Interviewer: The target is protein YhgF from Clostridia, possibly a single domain of it: MDGVVENCVNNVGVNLNTASPSLLTRVSGINSAVAHNIVIFREENGAFSSRAQLKKVPKLGAKAFEQCAGFMRISESKNVLDNTGVHPESYKAAENLLKLCGYTLSDVSSGAISDLSDRVKLLGEEKAAENLSIGVPTLQDIVKELLRPGRDPRDELPPALLRTDVMSMDDLTAGMELKGTVRNVIDFGAFIDIGVHQDGLVHISQITDKYIKHPSDVLKVGDVVTVWVISVDIAKKRIALTMKPQKVNELHTQ

The starting minibinder is: MTEEQRQGLYVLINRGSKDPSHEELMKIVEEIFELAGDDEELGAYMVVRLLEYMDWFKELRNQ

Predicted complex (target, then binder):
């Protein structure tokens, strides 16, 4: 049943500016045609800067907007709430709740609202809801969505290497030579830990010029290998690597 | 995510790289939730990462 997968996608939320048509199709209110129109829109008009721009996408009507907007994340937006699970209809209530609890919108973006649930309990849920002219269930939903992380930082933790010189993905450039540790070997290639919070991928075609049946013919988990950066896509969290020295010359000429 | 969960996820991502049928995908998803245990939010996150890697693999195949 695709209902479970769709629930997972909606629960996590999607990056509106990077998500594939396939991923977007899983979002509530978004069918395949609308998902493609979203991608075409951002390709032709540049990155979405607000959730309201979804209304300009062909075939994305008022009902679809109502269903999908809260699941679309826009980290580039001037409105912090566009990067939360809070539906646009609830923005005013969310802003007022934050103010009532002594927070600002900037506290949301910095993650400095961890005490929000406790502060609401201290005020009393019924009192807070009455103050905001909303129901208690609506208040509880807003609190939940403001506290939900935009992404799980635990997935981005480095391996067990204790390094004082940990680099970020921002430091990587095409052609850069690195040492890396093989974290996993799959049919498609190998995942390489290069000392940043995201493993890189060496596709099987990038491992060696010789014929191999499987990357495990030449790689094992734990191997230390020399790799070169082919490309980095920070927004999609993709680091493409090669183990072929000749590929480096091609990267520098492009 | 623990290292054991990360390694388990990579094994499931490998199965996703093989263009699974709908039924095969649902079995991978069930195994993701077994891997995540009681942490349902982690399980949901792992499913989304699987889908994102499957998209990348499709892009690489079409190059």
């Amino acid at each position: 049943m695709d209902g479970v997968v769709e629930n997972c996608v909606n629960n996590v939320g999607v990056n509106l500016n990077t998500a594939s048509p396939s991923l977007l199709t899983r979002v509530s209110g978004i069918n395949s045609a609308v998902a493609h129109n979203i991608v075409i829109f951002r390709e032709e008009n540049g990155a979405f800067s607000s959730r309201a721009q979804l209304k300009k996408v062909p075939k994305l009507g008022a009902k679809a907007f109502e269903q999908c907007a809260g699941f679309m994340r826009i980290s580039e937006s001037k409105n912090v709430l566009d990067n939360t699970g809070v539906h646009p209809e609830s923005y005013k209530a969310a802003e007022n709740l934050l103010k009532l609890c002594g927070y600002t919108l900037s506290d949301v973006s910095s993650g400095a609202i961890s005490d929000l649930s406790d502060r609401v309990k201290l005020l009393g849920e019924e009192k807070a809801a009455e103050n905001l002219s909303i129901g208690v269930p609506t208040l509880q939903d807003i609190v939940k969505e403001l506290l939900r992380p935009g992404r799980d930082p635990r997935d981005e933790l480095p391996p067990a290497l204790l390094r004082t010189d940990v680099m970020s993905m921002d430091d990587l450039t095409a052609g850069m030579e690195l040492k890396g540790t093989v974290r996993n070997v799959i049919d498609f290639g190998a995942f390489i830990d290069i000392g940043v919070h995201q493993d890189g991928l060496v596709h099987i075609s990038q491992i060696t010029d010789k014929y191999i049946k499987h990357p495990s013919d030449v790689l094992k988990v734990g191997d230390v290998v020399t790799v070169w950066v082919i490309s980095v896509d920070i927004a999609k969290k993709r680091i493409a690597l090669t183990m072929k020295p000749q590929k480096v010359n091609e990267l520098h000429t492009q | 995510m623990t290292e054991e969960q990360r390694q388990g996820l990579y094994v499931l991502i490998n199965r996703g790289s093989k263009d699974p049928s709908h039924e095969e995908l649902m079995k991978i998803v069930e195994e993701i939730f077994e891997l995540a245990g009681d942490d349902e939010e982690l399980g949901a996150y792992m499913v989304v990462r699987l889908l994102e890697y499957m998209d990348w693999f499709k892009e690489l195949r079409n190059q």

Where does it sit?

Designer: It spans a helical patch around target V5, C8 and V12, and a strand-and-loop surface around target I186, F188 and F191. Binder helix 3 reaches both, while helix 1 adds polar contacts. All structures and outcomes here are computed predictions, not measurements.

Interviewer: What does A44P+V47T do?

Designer: Both original residues rest against target C8. Predicted binding is weaker, with no reliable pose. Proline may disrupt helix 3, and threonine adds polarity to a nonpolar contact.

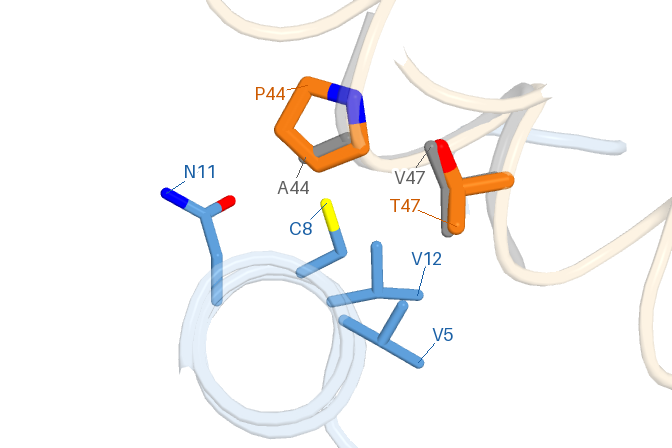
A44P+V47T near target C8 and V12, with old side chains gray, new ones orange and target residues blue. Dashes in these pictures mark polar contacts in a single prediction; the description keeps to bonds found in a majority of the models.

Interviewer: And M1Y+N14L+E41A+D55N?

Designer: Binder N14 hydrogen-bonds to target D187's backbone and D55 to target S20; E41 grazes target R148, and M1 has no lasting contact. Computed binding goes down sharply, leaving the placement uncertain. Leucine cannot make N14's hydrogen bond, which may contribute.

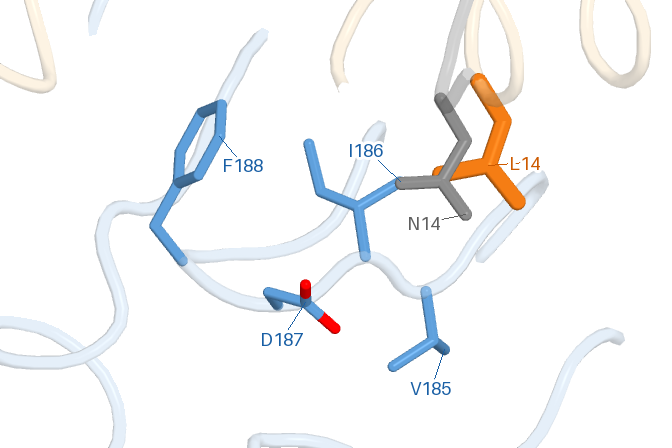
N14L beside target I186 and D187.

Interviewer: What about S17G+Y53R?

Designer: Binder S17 brushes target F188, while Y53 lies against target F191 and hydrogen-bonds to Q198. The modelled interface deteriorates. Neither replacement holds a contact, and the binder shifts, losing its Q7 hydrogen bonds. The aromatic pairing may help position it.

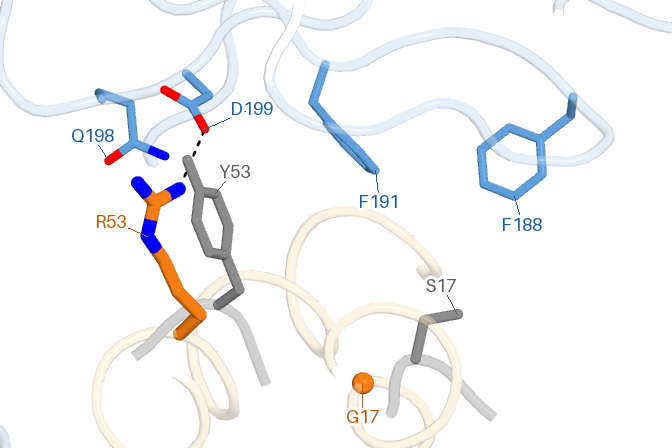
S17G+Y53R near target F188, F191 and Q198.

Interviewer: How does Y10W+N14V+F33G+Y45D fare?

Designer: Binder Y10 touches target N184, F191 and D199; N14 holds target D187, F33 meets target C8, and Y45 skims target V12 and K237. The mutant is computed to be highly unfavorable. No dependable pose emerges, perhaps because hydrogen bonds and aromatic bulk disappear together.

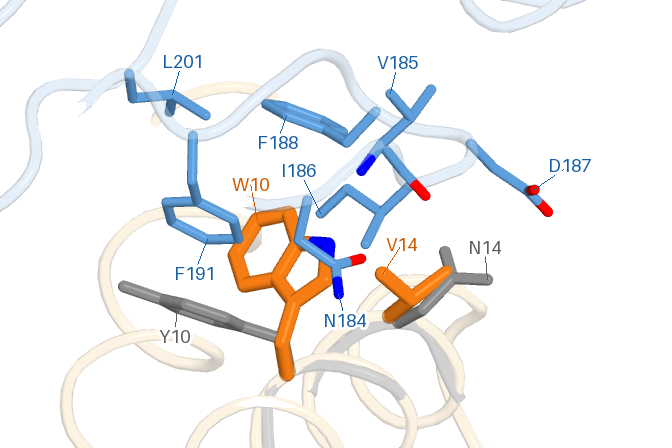
Y10W+N14V overlaid on the earlier pose, near target N184, D187 and F191.

Interviewer: What happens with D39Q+W56H?

Designer: Binder D39 has no regular partner, but W56 nestles among target L201, R238, I239 and A240. The pair is predicted to be neutral, so we keep the starting design. Histidine loses those contacts and the binder moves, bringing its Y10 and I13 onto target L157, which may compensate.

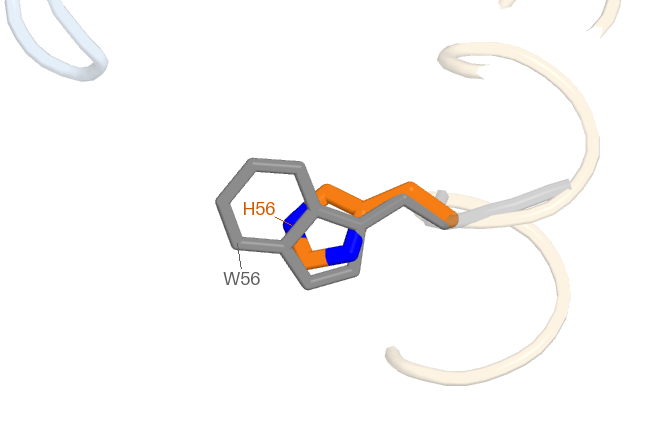
W56H, with the old binder overlaid on the new pose and no target residue near enough to draw.

Interviewer: And H22F+M26Q in helix 2?

Designer: Binder H22 leans on target D2, and M26 just reaches target V5. Computed binding goes down, without a trustworthy pose. Phenylalanine probably suits an acidic neighbor poorly, as glutamine does a nonpolar one.

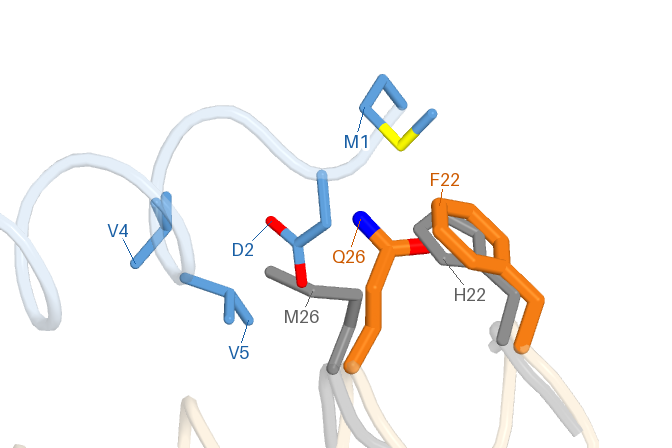
H22F+M26Q near target D2 and V5.

Interviewer: What about D55Q+W56E?

Designer: Binder D55 hydrogen-bonds to target S20, and W56 sits by target L201 and I239. Predicted binding is weaker. The binder shifts, its new residues merely brushing target S22 and P159. Since the W56H mutant holds level, losing tryptophan seems an incomplete explanation; the added charge or lost S20 bond may matter.

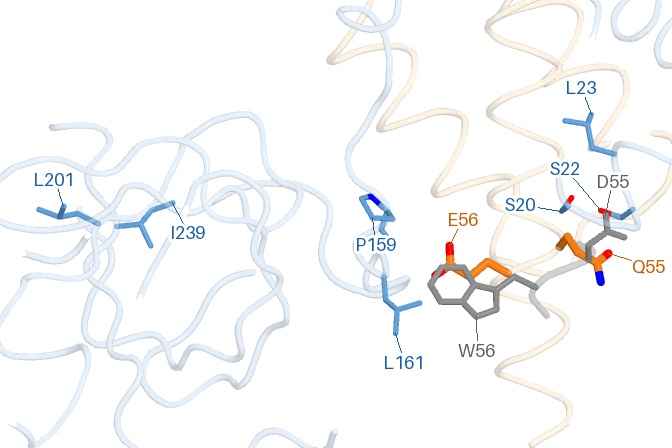
D55Q+W56E with target S20, S22, P159 and L201.

Interviewer: How about V47M+V48Y+D55Y+F57I?

Designer: The binder's valines cover target C8, V9 and V12, D55 meets target S20, and F57 contacts target I186 and F188. The modelled interface deteriorates severely and has no settled arrangement. Larger side chains may crowd the helical patch.

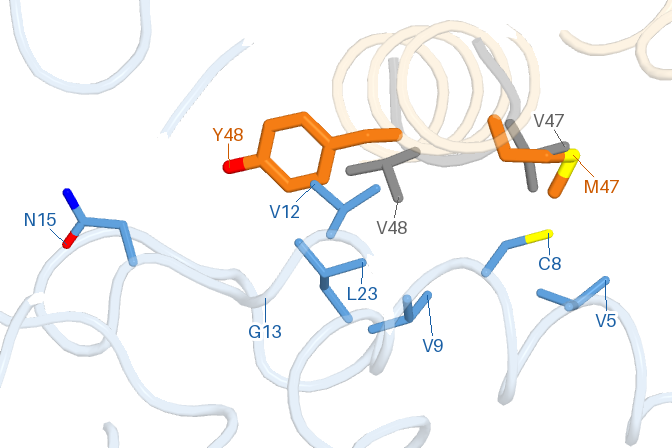
V47M+V48Y overlaid on the earlier pose, near target C8, V9 and V12.

Interviewer: And N14E+F33V+D55T+F57S?

Designer: The originals contact target D187, C8, S20 and F188, respectively. This combination is predicted to be strongly deleterious, and the binder cannot be placed reliably. Glutamate could repel target D187, while removing both phenylalanines sacrifices nonpolar surface.

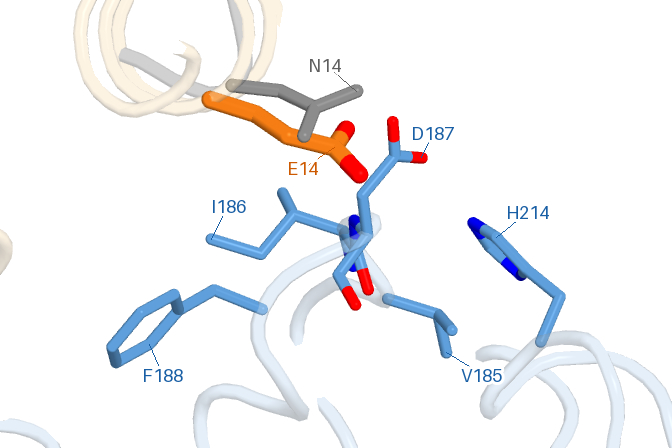
N14E overlaid on the earlier pose, beside target I186 and D187.

Interviewer: What does E41Q+V47E+L51E+F57Y give?

Designer: Binder E41 grazes target R148, V47 and L51 cover target C8, V5 and L23, and F57 meets target I186 and F188. Predicted binding is much weaker, with the pose unresolved. Burying two carboxylates against a nonpolar patch is probably costly.

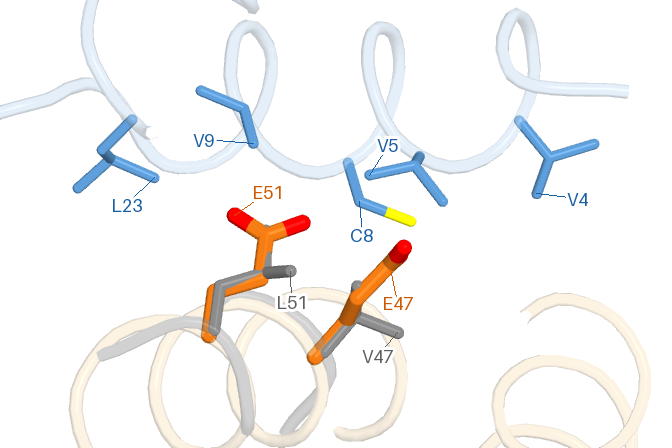
V47E+L51E overlaid on the earlier pose, near target V5, C8 and L23.

Interviewer: What about V11K+L25R+A44R+K58E?

Designer: Binder A44 touches target C8 and L25 brushes target R26; V11 and K58 have no stable partners. Computed binding goes up substantially, making this the working design. Only R44 of the four holds contacts, with target C8 and N11. Binder N14 also gains a hydrogen bond to target D187, and F57 reaches target L201. Arginine's reach may help, but no mutant isolates it.

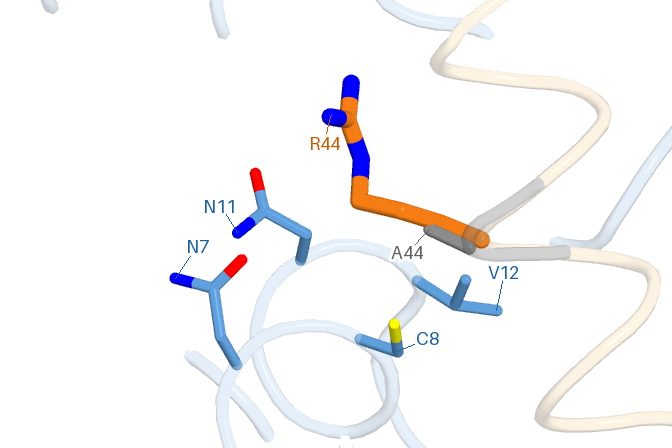
A44R beside target C8 and N11.

Interviewer: On that background, what does M1Y+R25I+V48F+R49D do?

Designer: Here binder M1 and R49 hydrogen-bond to the backbones of target R154 and K236, V48 contacts target V9 and V12, and R25 is free. The modelled interface deteriorates greatly, leaving no credible pose. As with tyrosine earlier, a ring at binder position 48 may be too large.

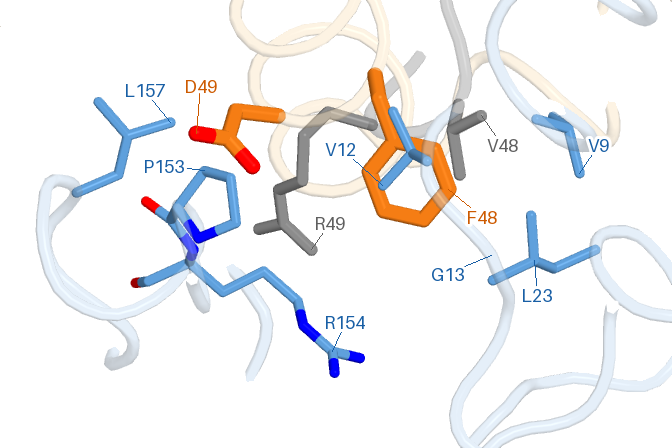
V48F+R49D near target V9, V12 and R154.

Interviewer: And H22R+R49E?

Designer: Binder H22 now only skims target M1, and R49 bonds to target K236's backbone. Predicted binding is stronger, and the working design takes both mutations. Binder R22 forms a salt bridge with target D2, while E49 and E52 both pair with target R154, though Y53 loses its bond to target Q198. Charge matching probably helps, but an acid at 49 is no guarantee, given the R49D mutant.

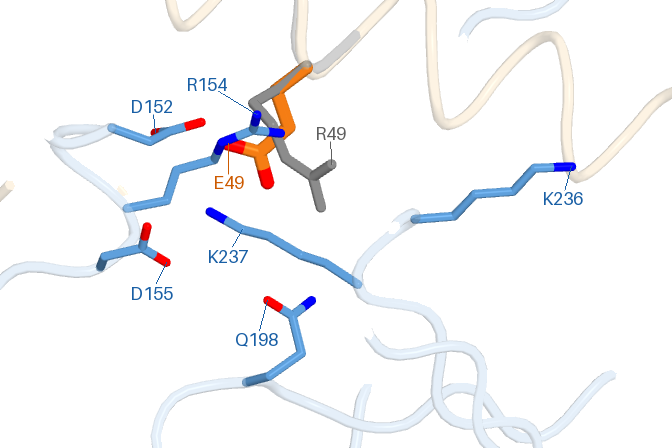
R49E near target R154 and K236.

Interviewer: How does E41M+L42E+L51M+F57Q compare?

Designer: Binder E41 now pairs with target R148, L42 rests on target P153, L51 on target V5 and L23, and F57 on target I186, F188 and L201. Computed binding goes down steeply. M51 reaches more target residues, but the salt bridge disappears, E42 hardly meets P153, and Q57 keeps only F188. Those losses plausibly dominate.

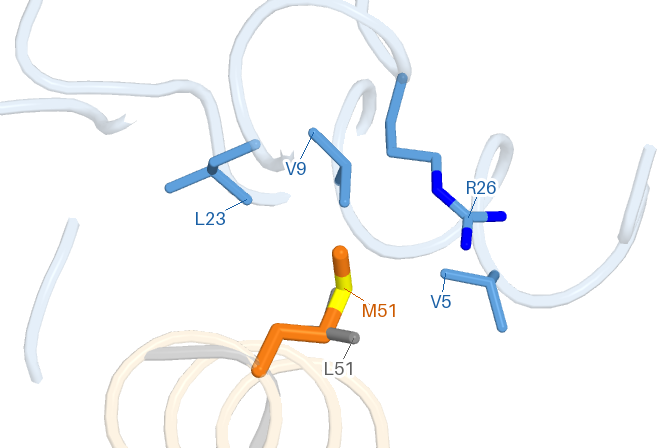
L51M among target V5, V9, L23 and R26.

Interviewer: What about R6K+Q7E+N14Q+E49F?

Designer: Binder R6 lies against target R183 despite their like charges, Q7 hydrogen-bonds to target R183 and N184, N14 to target D187, and E49 pairs with target R154. The set is computed to be very unfavorable. The binder shifts: K6 and F49 meet target L157, while E7 and Q14 hold nothing. The new packing apparently cannot replace the polar anchors.

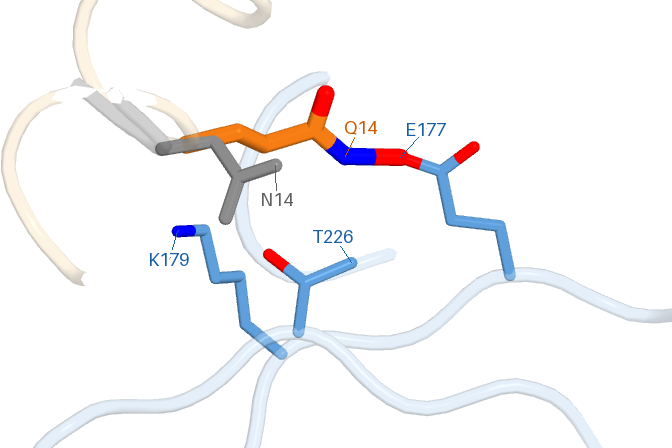
N14Q, with the old binder overlaid on the new pose, near target E177, K179 and T226.

Interviewer: And E30K+N62K?

Designer: Binder E30 brushes target M1, and N62 has no consistent contact. Predicted binding is essentially unchanged, and the working design stays. Neither lysine engages the target, which likely explains it.

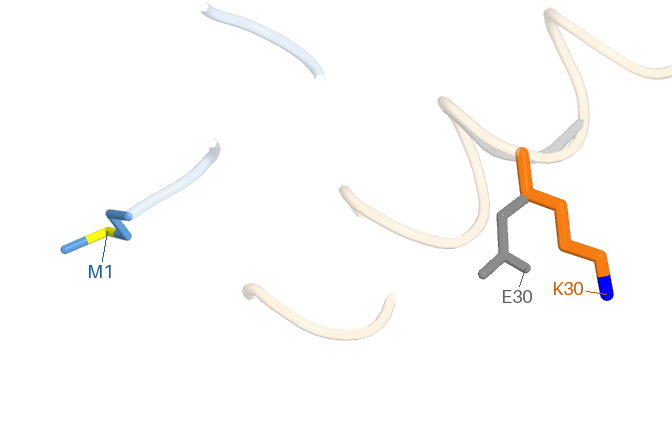
E30K near target M1.

Interviewer: What does L51F+E52D do?

Designer: Binder L51 touches target V5 and L23, and E52 pairs with target R154. The modelled interface deteriorates. F51 keeps only V5, while D52 retains the salt bridge but sits near target D152. Poorer fit and charge repulsion could both contribute.

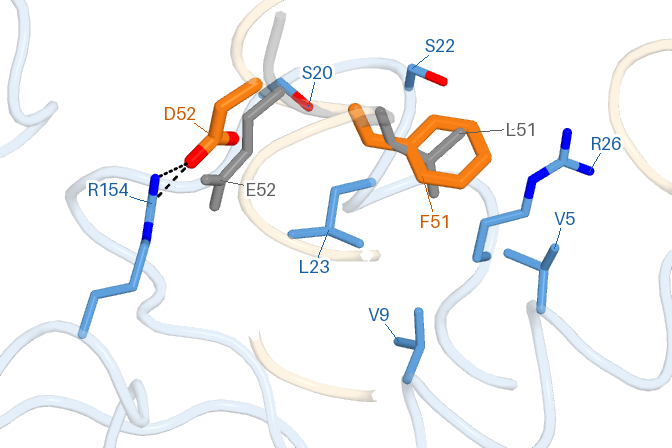
L51F+E52D near target V5, L23 and R154.

Interviewer: And E49V+W56L?

Designer: Binder E49 pairs with target R154, and W56 contacts target L201, R238, I239 and A240. These mutations are predicted to be strongly deleterious, with no convincing pose. Losing a salt bridge and a large ring together may be too much.

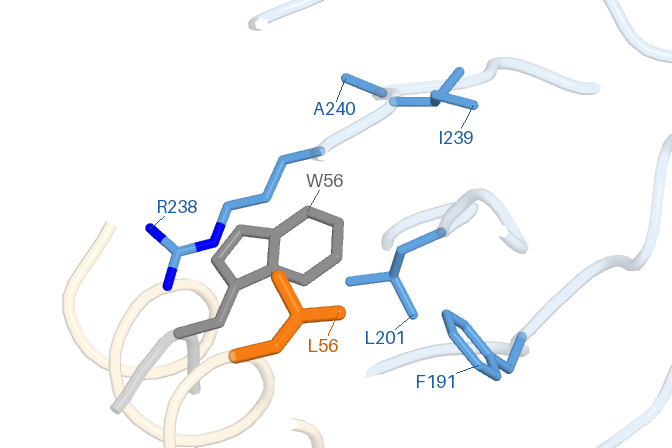
W56L near target L201, I239 and A240.

Interviewer: Which design comes out best?

Designer: The one carrying V11K+H22R+L25R+A44R+R49E+K58E. Its predicted binding is far stronger than the start's, and its interface is confidently modelled: MTEEQRQGLYKLINRGSKDPSREERMKIVEEIFELAGDDEELGRYMVVELLEYMDWFEELRNQ

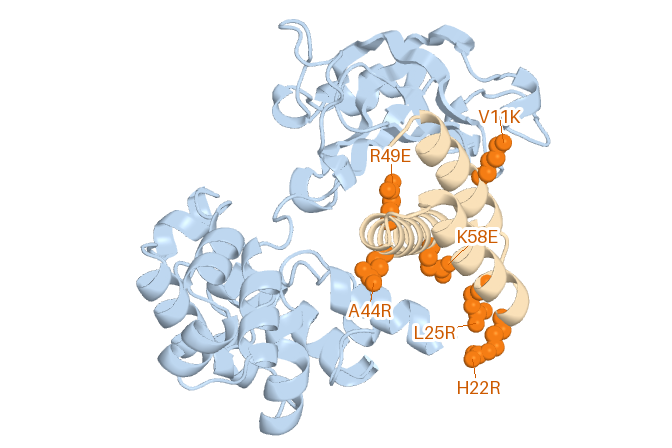
The final complex, with the target pale blue, the binder pale orange and side chains that differ from the start as orange spheres.

Interviewer: What does this target want from a binder?

Designer: The predictions favor compact nonpolar residues, binder V47, V48 and L51, against the target's helical patch, flanked by F33 and R44. They favor aromatic binder Y10, Y53 and F57 over target F191, I186 and F188. Binder W56 also packs nearby, though histidine is tolerated in a different pose.

Around these, the favored design has hydrogen bonds from binder Q7, N14 and D55 to target N184, D187 and S20. It also matches charges: binder R22 with target D2, E41 with target R148, and E49 and E52 with target R154.

The predictions argue against acids at binder 47 and 51, rings at 48 and 51, proline in helix 3, and replacing N14 or F57. Because every mutant combines mutations, each single-position preference remains an inference.